We start with a nanobody of 125 residues that lays its CDR3 loop along a strand of its target and the acidic turn that follows, while CDR1 and CDR2 rest on the surface nearby. The target is an agglutinin domain-containing protein from Pseudidiomarina aestuarii, or possibly one domain of it.

Here is the target: MEFLPKTIAYEGKTYSIHHLHPTNWVLKLSCGKEIKAFIQFRSHCYTDSKPPASREALLLYDLDGNARYFCTKRYRLSRRLKSWFLNWSGEICFLSPTERGHQHWIVVESDEGEQVKVVFKITPNIKDDEGVMIVVKTVHAYEWTKPPIYPDDDHLPFSVLVKGTAERQKPVPRKNRGGV

And here is the starting binder: QVQLQESGGGLVQAGGSLRLSCAASGHTFIISTMGWFRQAPGKEREFVGAITWSGGSASYADSVKDRFTISRDNAKNTVYLEMNNLKPEDTAVYYCAAKLVPGRFIDEPDRYDYWGQGTQVTVSS

Predicted complex (target, then binder):
């Protein structure tokens, strides 16, 4: 678990990080079932590995001690994460292998028309037999081809992923066979 | 990676009904929302309505609300636009479009990634 600050002071303004502190959401699936989700966030949701080109660089450190820089664009996008997750029931998410297992990602559109990649992990909630834990790892604008060309990699609907995780199944095939 | 084909257009008397179809093929699993738009001669494309690909939730422009219905046949990868009580001002080329990236603003043509060729609807008085 990464402990995030309450606020960040940057360029004479105060940015609240309250929306990225651990919380609980209720995910309503397309089948009508409701799943409780315990949500945690990583500092990559409001920091970038590269300093801003023409603005003050505010150095921060992530959980692993890597240098990061406060990013106002990622901060703005991070404020949309709750509404995006609550509306993803039927949307396709993709699987990427990591050093320690799997992470998932989906692309959404911001109100400004940006294509935004959200990366997260999901596991059964040890403290709630019917719930899940979600760690939102990063949110950032992503430059895709026009039109977007999605990879032919493993994928499944978010509702299927959530339901399967709550039921302690392994619902993430290498290639999805139709999903819902 | 997605192909769309409209069908079902034609000539109809005012007060009549038509059903348009939009058949999707290719990598249809990547579609988030299907939209219907129309364009009358000399005018910009106008939003008619949209339906979520998986959930079947539909939204409509005010000008067609209560007269038009959008539905999806899951087995056929096809979306329908049922148009009732048609008026001469409904005369236009009707397009279906696919939005791959989920987003809030479903009524903006520039946010759609793939388009059909269009089908003409003509409503005579």
């Amino acid at each position: 678990m990464e402990f995030l600050p309450k606020t960040i002071a940057y360029e004479g303004k105060t940015y609240s990080i309250h929306h990225l502190h651990p919380t609980n959401w209720v995910l309503k699936l397309s089948c009508g079932k409701e799943i409780k989700a315990f949500i945690q966030f990583r500092s990559h949701c409001y920091t970038d590995s590269k300093p801003p080109a023409s603005r003050e660089a505010l150095l921060l450190y992530d959980l692993d001690g890597n240098a990061r820089y406060f990013c106002t664009k990622r901060y703005r996008l991070s404020r949309r994460l709750k509404s995006w997750f609550l509306n993803w029931s039927g949307e396709i998410c993709f699987l990427s292998p990591t050093e320690r297992g799997h992470q998932h990602w989906i692309v959404v559109e911001s109100d400004e028309g940006e294509q935004v990649k959200v990366v997260f992990k999901i596991t059964p909630n040890i403290k709630d037999d019917e719930g899940v834990m979600i760690v939102v790892k990063t949110v950032h604008a992503y430059e895709w081809t026009k039109p977007p060309i999605y990879p032919d990699d493993d994928h499944l609907p978010f509702s299927v992923l959530v339901k399967g995780t709550a039921e302690r199944q392994k619902p993430v095939p290498r290639k999805n066979r139709g999903g819902v | 990676q997605v192909q769309l084909q409209e069908s079902g257009g034609g000539l109809v008397q005012a007060g009549g009904s038509l059903r348009l179809s939009c058949a999707a093929s290719g990598h249809t699993f990547i579609i988030s929302t299907m939209g219907w738009f129309r364009q009358a001669p000399g005018k910009e494309r106008e939003f008619v309505g949209a339906i979520t690909w998986s959930g079947g939730s539909a939204s409509y422009a005010d000008s067609v609300k209560d007269r038009f219905t959008i539905s999806r046949d899951n087995a056929k990868n096809t979306v329908y636009l049922e148009m009732n009580n048609l008026k001469p001002e409904d005369t236009a080329v009707y397009y279906c479009a696919a939005k791959l990236v989920p987003g809030r603003f479903i009524d903006e043509p520039d946010r759609y990634d793939y388009w059909g060729q269009g089908t003409q609807v003509t409503v005579s008085s």

Numbering runs sequentially along each chain and follows no antibody scheme. The binder's K99 and R111 form salt bridges with target E109, and its P102 pairs with that same residue, backbone to backbone. Further along CDR3, D113 and Y114 lean against target P147.

Every structure and binding outcome here comes from computational prediction rather than measurement. Each round modifies the best design so far, which we will call the incumbent.

Round one changes R to Q at position 104 in CDR3, where the arginine forms a salt bridge with target D111. This leaves predicted affinity about as it is, and the incumbent stays. The bridge goes, but Q104 and its neighbour F105 gain backbone hydrogen bonds to target E109, which may offset the loss.

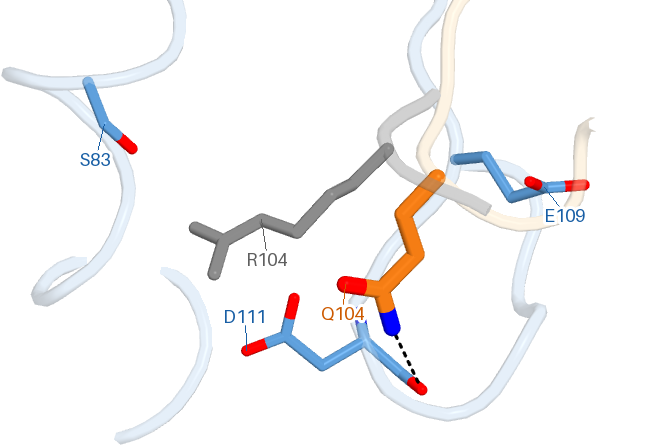
R to Q at position 104 near target S83, E109 and D111, with the old side chain gray, the new one orange and target residues blue. Throughout, dashed lines are the polar contacts of just the one model drawn; the text goes by what most predictions agree on, which may be fewer bonds.

Round two combines S to H at position 32 in CDR1 with F to N at position 105 in CDR3. The serine hydrogen-bonds to target E91, and the phenylalanine rests on target D111. When these enter the incumbent, predicted binding is greatly weakened, so both are dropped. The binder cannot be placed reliably. Histidine may crowd its site, or asparagine may cover too little surface, but we cannot separate the effects.

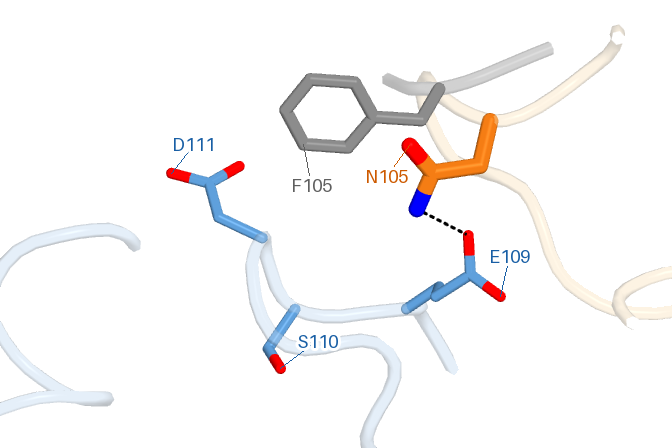
F to N at position 105, with target E109, S110 and D111.

Round three pairs S to R at position 54 in CDR2 with R to K at position 104. The serine touches target G90, and the arginine bridges to target D111. Under these substitutions, the modelled interface becomes stronger, giving us a new incumbent. R54 reaches target I92 as well as G90, while K104 lies against target D111 and makes a backbone hydrogen bond to E109. The longer reach at 54 may help, though neither substitution is tested alone.

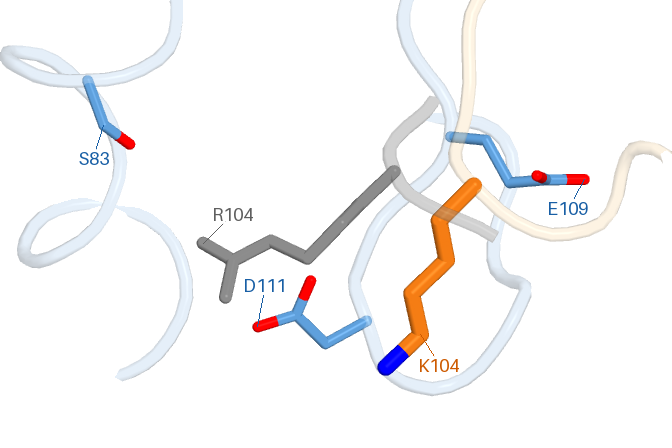
R to K at position 104, with target S83, E109 and D111.

Round four takes R to E at position 111 in CDR3. This arginine bridges to target E109 and hydrogen-bonds to the backbone of target G113. Given this substitution, we would expect sharply diminished binding, and the arginine stays. No dependable arrangement of the complex emerges. A plausible reason is that an attraction has become a repulsion on an acidic stretch of the target.

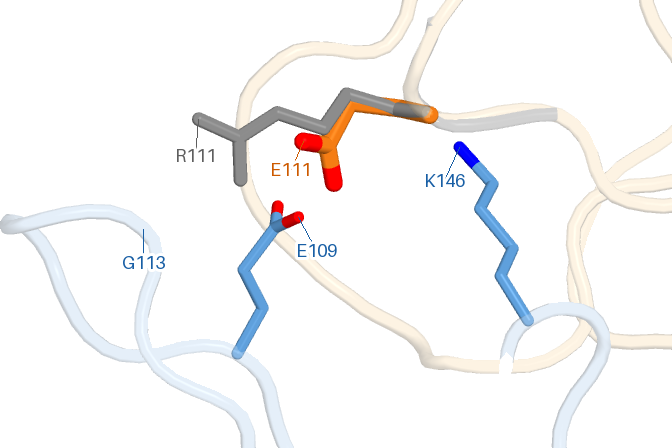
R to E at position 111, laid onto the incumbent's pose, with target E109, G113 and K146.

Round five is P to V at position 102 in CDR3, where proline sits against target W88 and E91 and shares a backbone hydrogen bond with E109. Predicted affinity hardly moves, so we keep proline. Valine preserves those contacts, although binder S32 loses its bond to target E91. The proline ring itself seems dispensable, provided a compact side chain fills the space and the backbone still pairs.

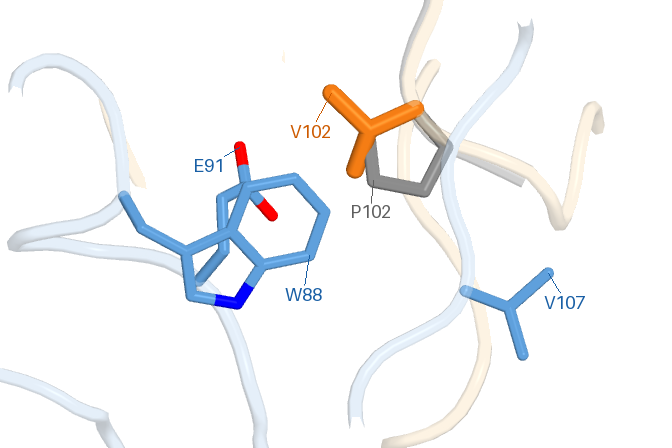
P to V at position 102, with target W88, E91 and V107.

Round six brings T to K at position 52 in CDR2, where threonine has no consistent contact with the target. With lysine in place, predicted binding is improved, and this becomes the incumbent. K52 forms a salt bridge with target E91. Its long, positively charged side chain probably helps by reaching an acid that lies beyond the range of threonine.

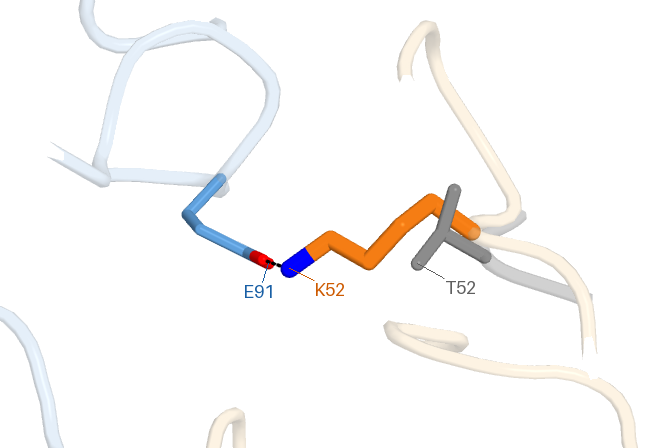
T to K at position 52, with target E91.

Round seven tries F to I at position 29 in CDR1, where the ring lies against target H155. The modelled interface becomes neither stronger nor weaker, and the incumbent holds. Isoleucine only grazes H155 and the surrounding target surface. Meanwhile, binder I30 picks up target I92, and binder R54 trades that residue for a salt bridge with target E91. These exchanges may roughly cancel.

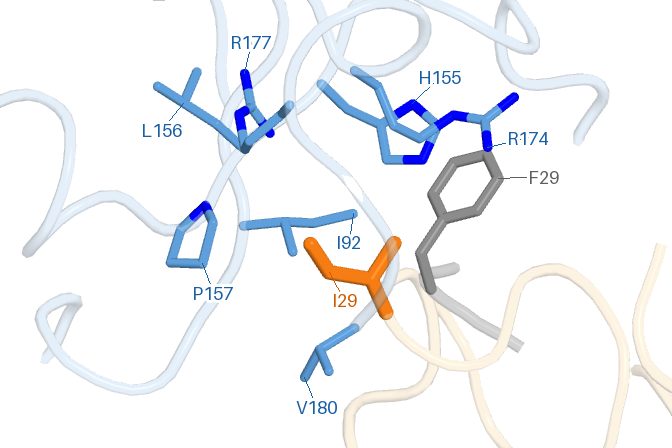
F to I at position 29, with target residues including I92, H155, P157 and R174.

Round eight combines S to P at position 32 with F to T at position 105. The serine bonds to target E91, while the phenylalanine now covers target E109, D111 and G113. Given this pair, expected binding is greatly diminished, and neither is kept. There is no trustworthy placement to inspect. Proline could distort CDR1, and threonine offers less surface than a ring, but either or both could be responsible.

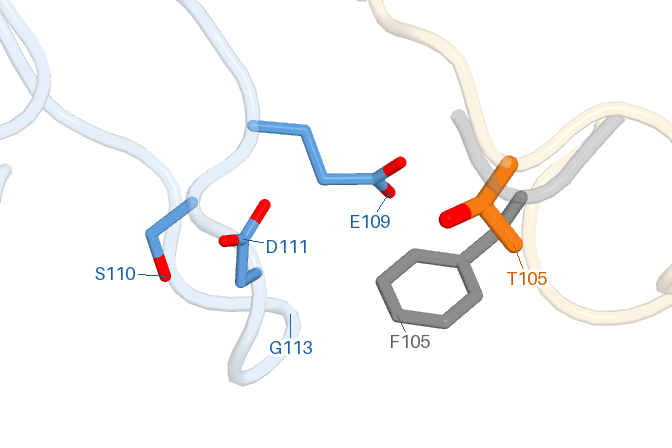
F to T at position 105, laid onto the incumbent's pose, with target E109, S110, D111 and G113.

Round nine changes Y to F at position 114, at the end of CDR3, where tyrosine rests on target P147. This weakens predicted affinity, so tyrosine stays. The ring still meets that proline, but binder K104 loses a salt bridge with target D111, and binder D113 leaves target P148. The contacts do not explain why the missing hydroxyl matters.

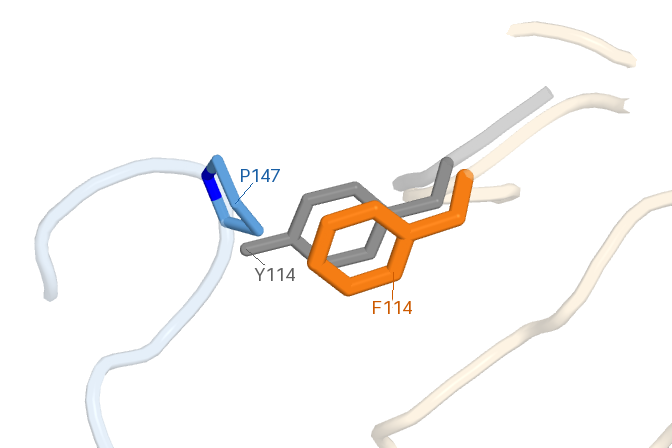
Y to F at position 114, with target P147.

Round ten is K to L at position 99 in CDR3, where lysine forms a salt bridge with target E109. When leucine enters the incumbent, predicted binding is severely weakened, and we discard it. The binder finds no well-defined position. Leucine has no charge to offer the glutamate, which suggests that this bridge helps anchor the loop.

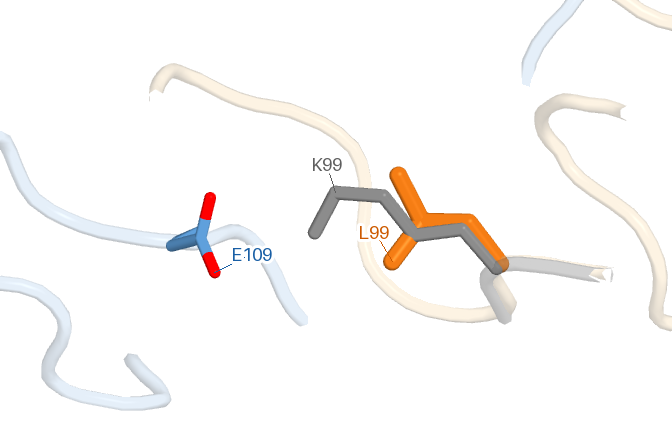
K to L at position 99, laid onto the incumbent's pose, with target E109.

Round eleven joins F to M at position 105 with R to S at position 111. Both original residues engage target E109 and G113, and the ring also touches target D111. Under this pair, the modelled interface becomes much weaker, and the incumbent stands. Methionine retains much of the packing, but serine only brushes target E109, and binder K104 ends up near the like-charged target R80. The lost salt bridge is a reasonable suspect, though methionine may contribute too.

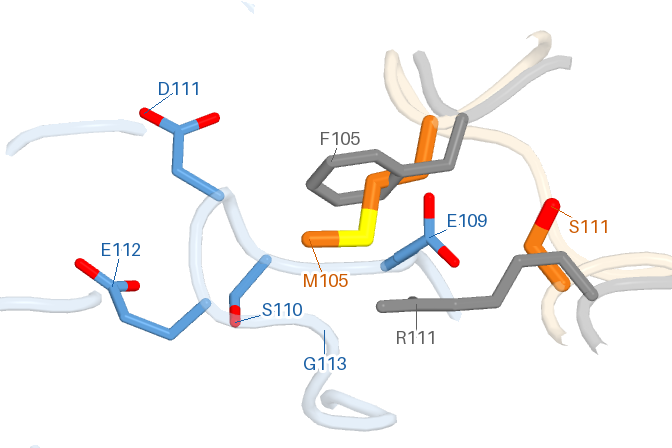
F to M at position 105 and R to S at position 111, with target E109 through G113.

Round twelve takes F to L at position 29, again replacing the ring that touches target H155. We would expect essentially unaltered binding, so the incumbent remains. Leucine settles against target I92, H155 and P157, while binder R54 gains a salt bridge and binder K104 loses one. Wider hydrophobic contact here apparently brings no net benefit.

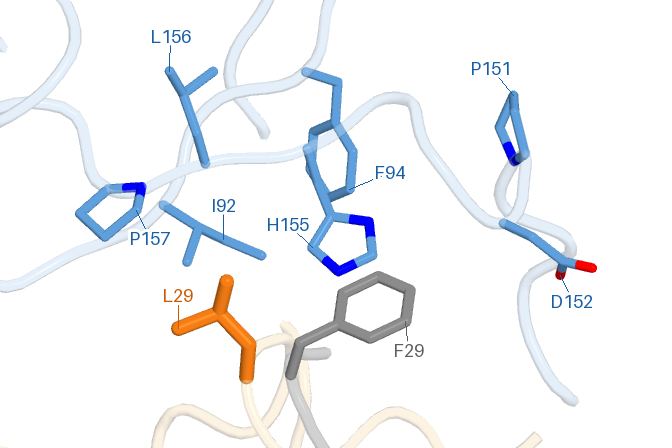
F to L at position 29, with target residues including I92, F94, H155 and P157.

Round thirteen tries R to N at position 111, whose arginine holds target E109 and the backbone of G113. This weakens predicted affinity by a large margin and is set aside. Asparagine makes only glancing contact with target E109 and K146. Being polar seems insufficient here, where the site probably needs both length and positive charge.

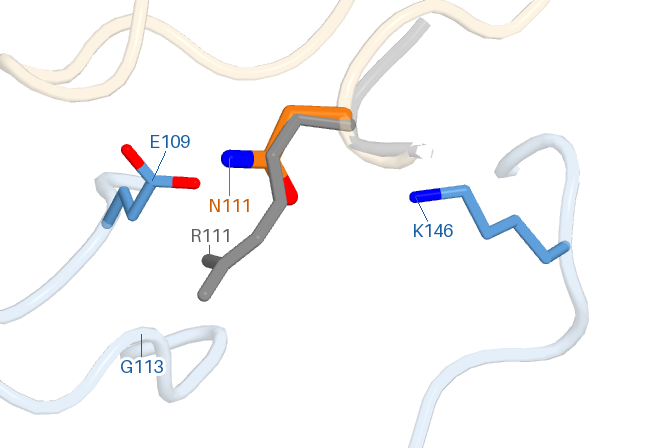
R to N at position 111, with target E109, G113 and K146.

Round fourteen makes the substitution Y to D at position 114, where the ring lies on target P147. With aspartate introduced, predicted binding is weakened, and tyrosine is retained. D114 has no lasting contact with the target. Aromatic rings stack well against proline, and a short, charged side chain is probably a poor replacement for that flat face.

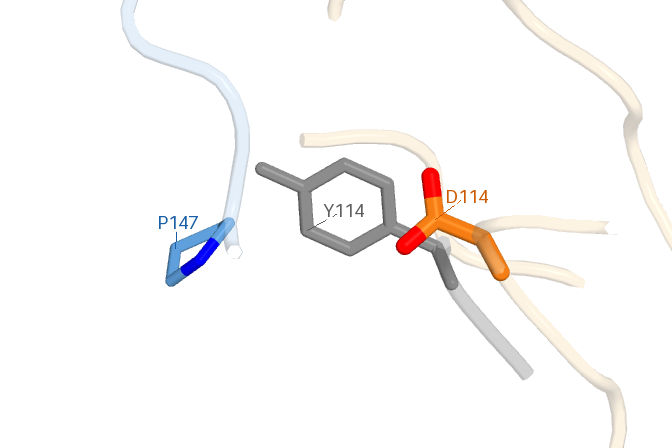
Y to D at position 114, with target P147.

Round fifteen changes F to E at position 105, where phenylalanine covers target E109, D111 and G113 and makes a backbone hydrogen bond to E109. The modelled interface becomes weaker, so the ring stays. The new glutamate scarcely reaches target E109, and binder K104 leaves target D111 and sits near target R80. Lost packing and repulsion between like charges are both likely costs.

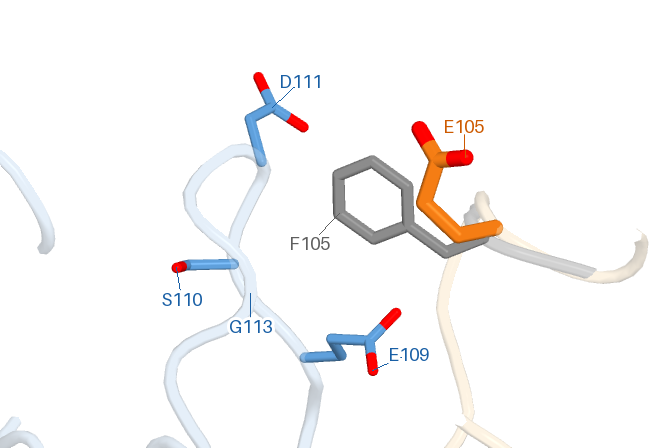
F to E at position 105, with target E109, S110, D111 and G113.

Round sixteen is V to F at position 101 in CDR3, where valine nestles against target V107, V108, E109 and Q115. Given phenylalanine, expected binding is diminished, and we keep valine. The ring reaches target I149 but loses E109, and the binder shifts, breaking the hydrogen bonds from its S32 and R54 to target E91 and G90. Extra bulk in CDR3 seems to unseat the other loops.

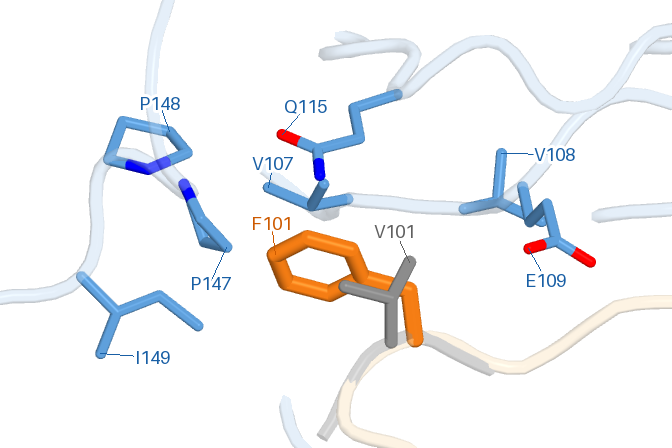
V to F at position 101, with target residues including V107, V108, E109, Q115 and I149.

Round seventeen brings F to S at position 29, where the ring rests against target H155. This improves predicted affinity, and the variant becomes the incumbent. Serine forms a hydrogen bond with that histidine. Binder I30 also gains target I92, and binder R54 bridges to target E91, but both shifts occur with isoleucine and leucine too, without a net gain. That makes the hydrogen bond the likelier explanation.

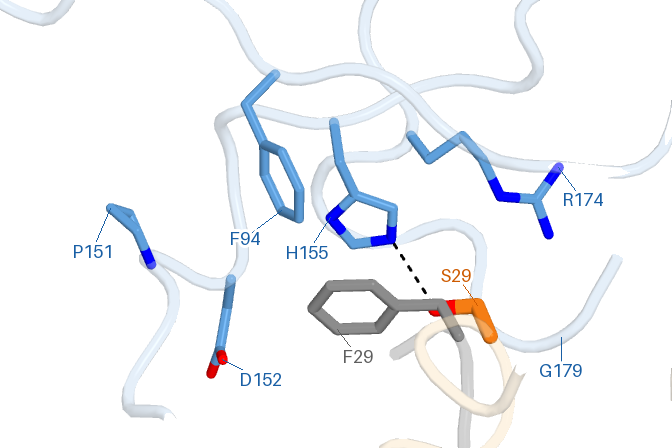
F to S at position 29, with target residues including F94, D152, H155 and R174.

Round eighteen takes R to W at position 111, where arginine bridges to target E109 and bonds to the backbone of G113. When tryptophan is introduced, predicted binding is greatly weakened, and the incumbent stays. The complex has no convincing geometry. Presumably a large, neutral ring cannot do the work of arginine's flexible chain and charged tip.

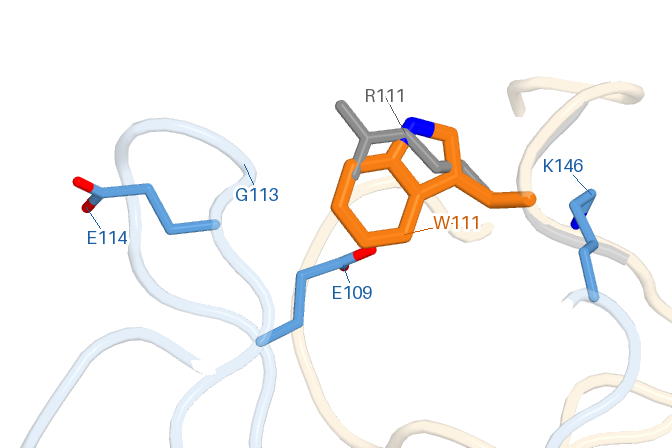
R to W at position 111, laid onto the incumbent's pose, with target E109, G113, E114 and K146.

That leaves the design from round seventeen as the overall best. It carries F to S at position 29, T to K at position 52, S to R at position 54 and R to K at position 104. Its predicted binding is far better than that of the starting design, although confidence in the modelled interface is only moderate.

Here is its sequence: QVQLQESGGGLVQAGGSLRLSCAASGHTSIISTMGWFRQAPGKEREFVGAIKWRGGSASYADSVKDRFTISRDNAKNTVYLEMNNLKPEDTAVYYCAAKLVPGKFIDEPDRYDYWGQGTQVTVSS

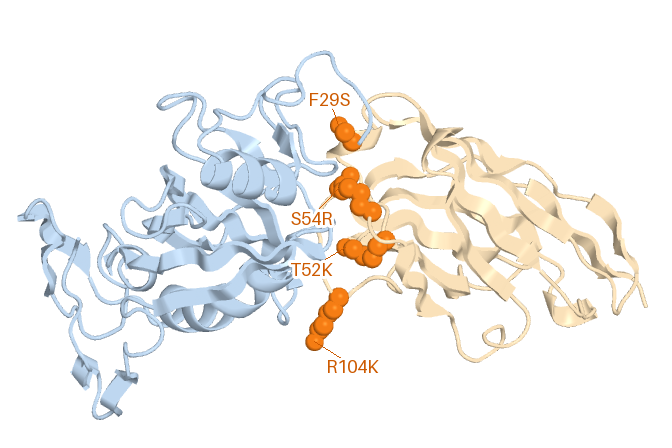
The whole final complex, with the target pale blue, the binder pale orange and the side chains that differ from the start as orange spheres.

So what does this target want from a binder? Above all, the predictions favor positive charge facing its acids. Lysine at binder position 99 and arginine at 111 hold target E109, and every variant that replaces either fares far worse. Lysine at 52 adds a bridge to target E91, which the binder's R54 and S32 also engage, though their separate contributions are untested.

Around those charges, the predictions favor a compact valine at binder position 101, phenylalanine at 105 over the acidic turn, tyrosine at 114 against target P147, and a small hydrogen-bonding serine at 29 beside target H155. Positions 102 and 104 look more tolerant, perhaps because they can bond through the backbone. The changes to avoid are neutralizing the charge at 99 or 111, placing acids at 105, 111 or 114, removing the hydroxyl at 114, and putting a bulky ring at 101.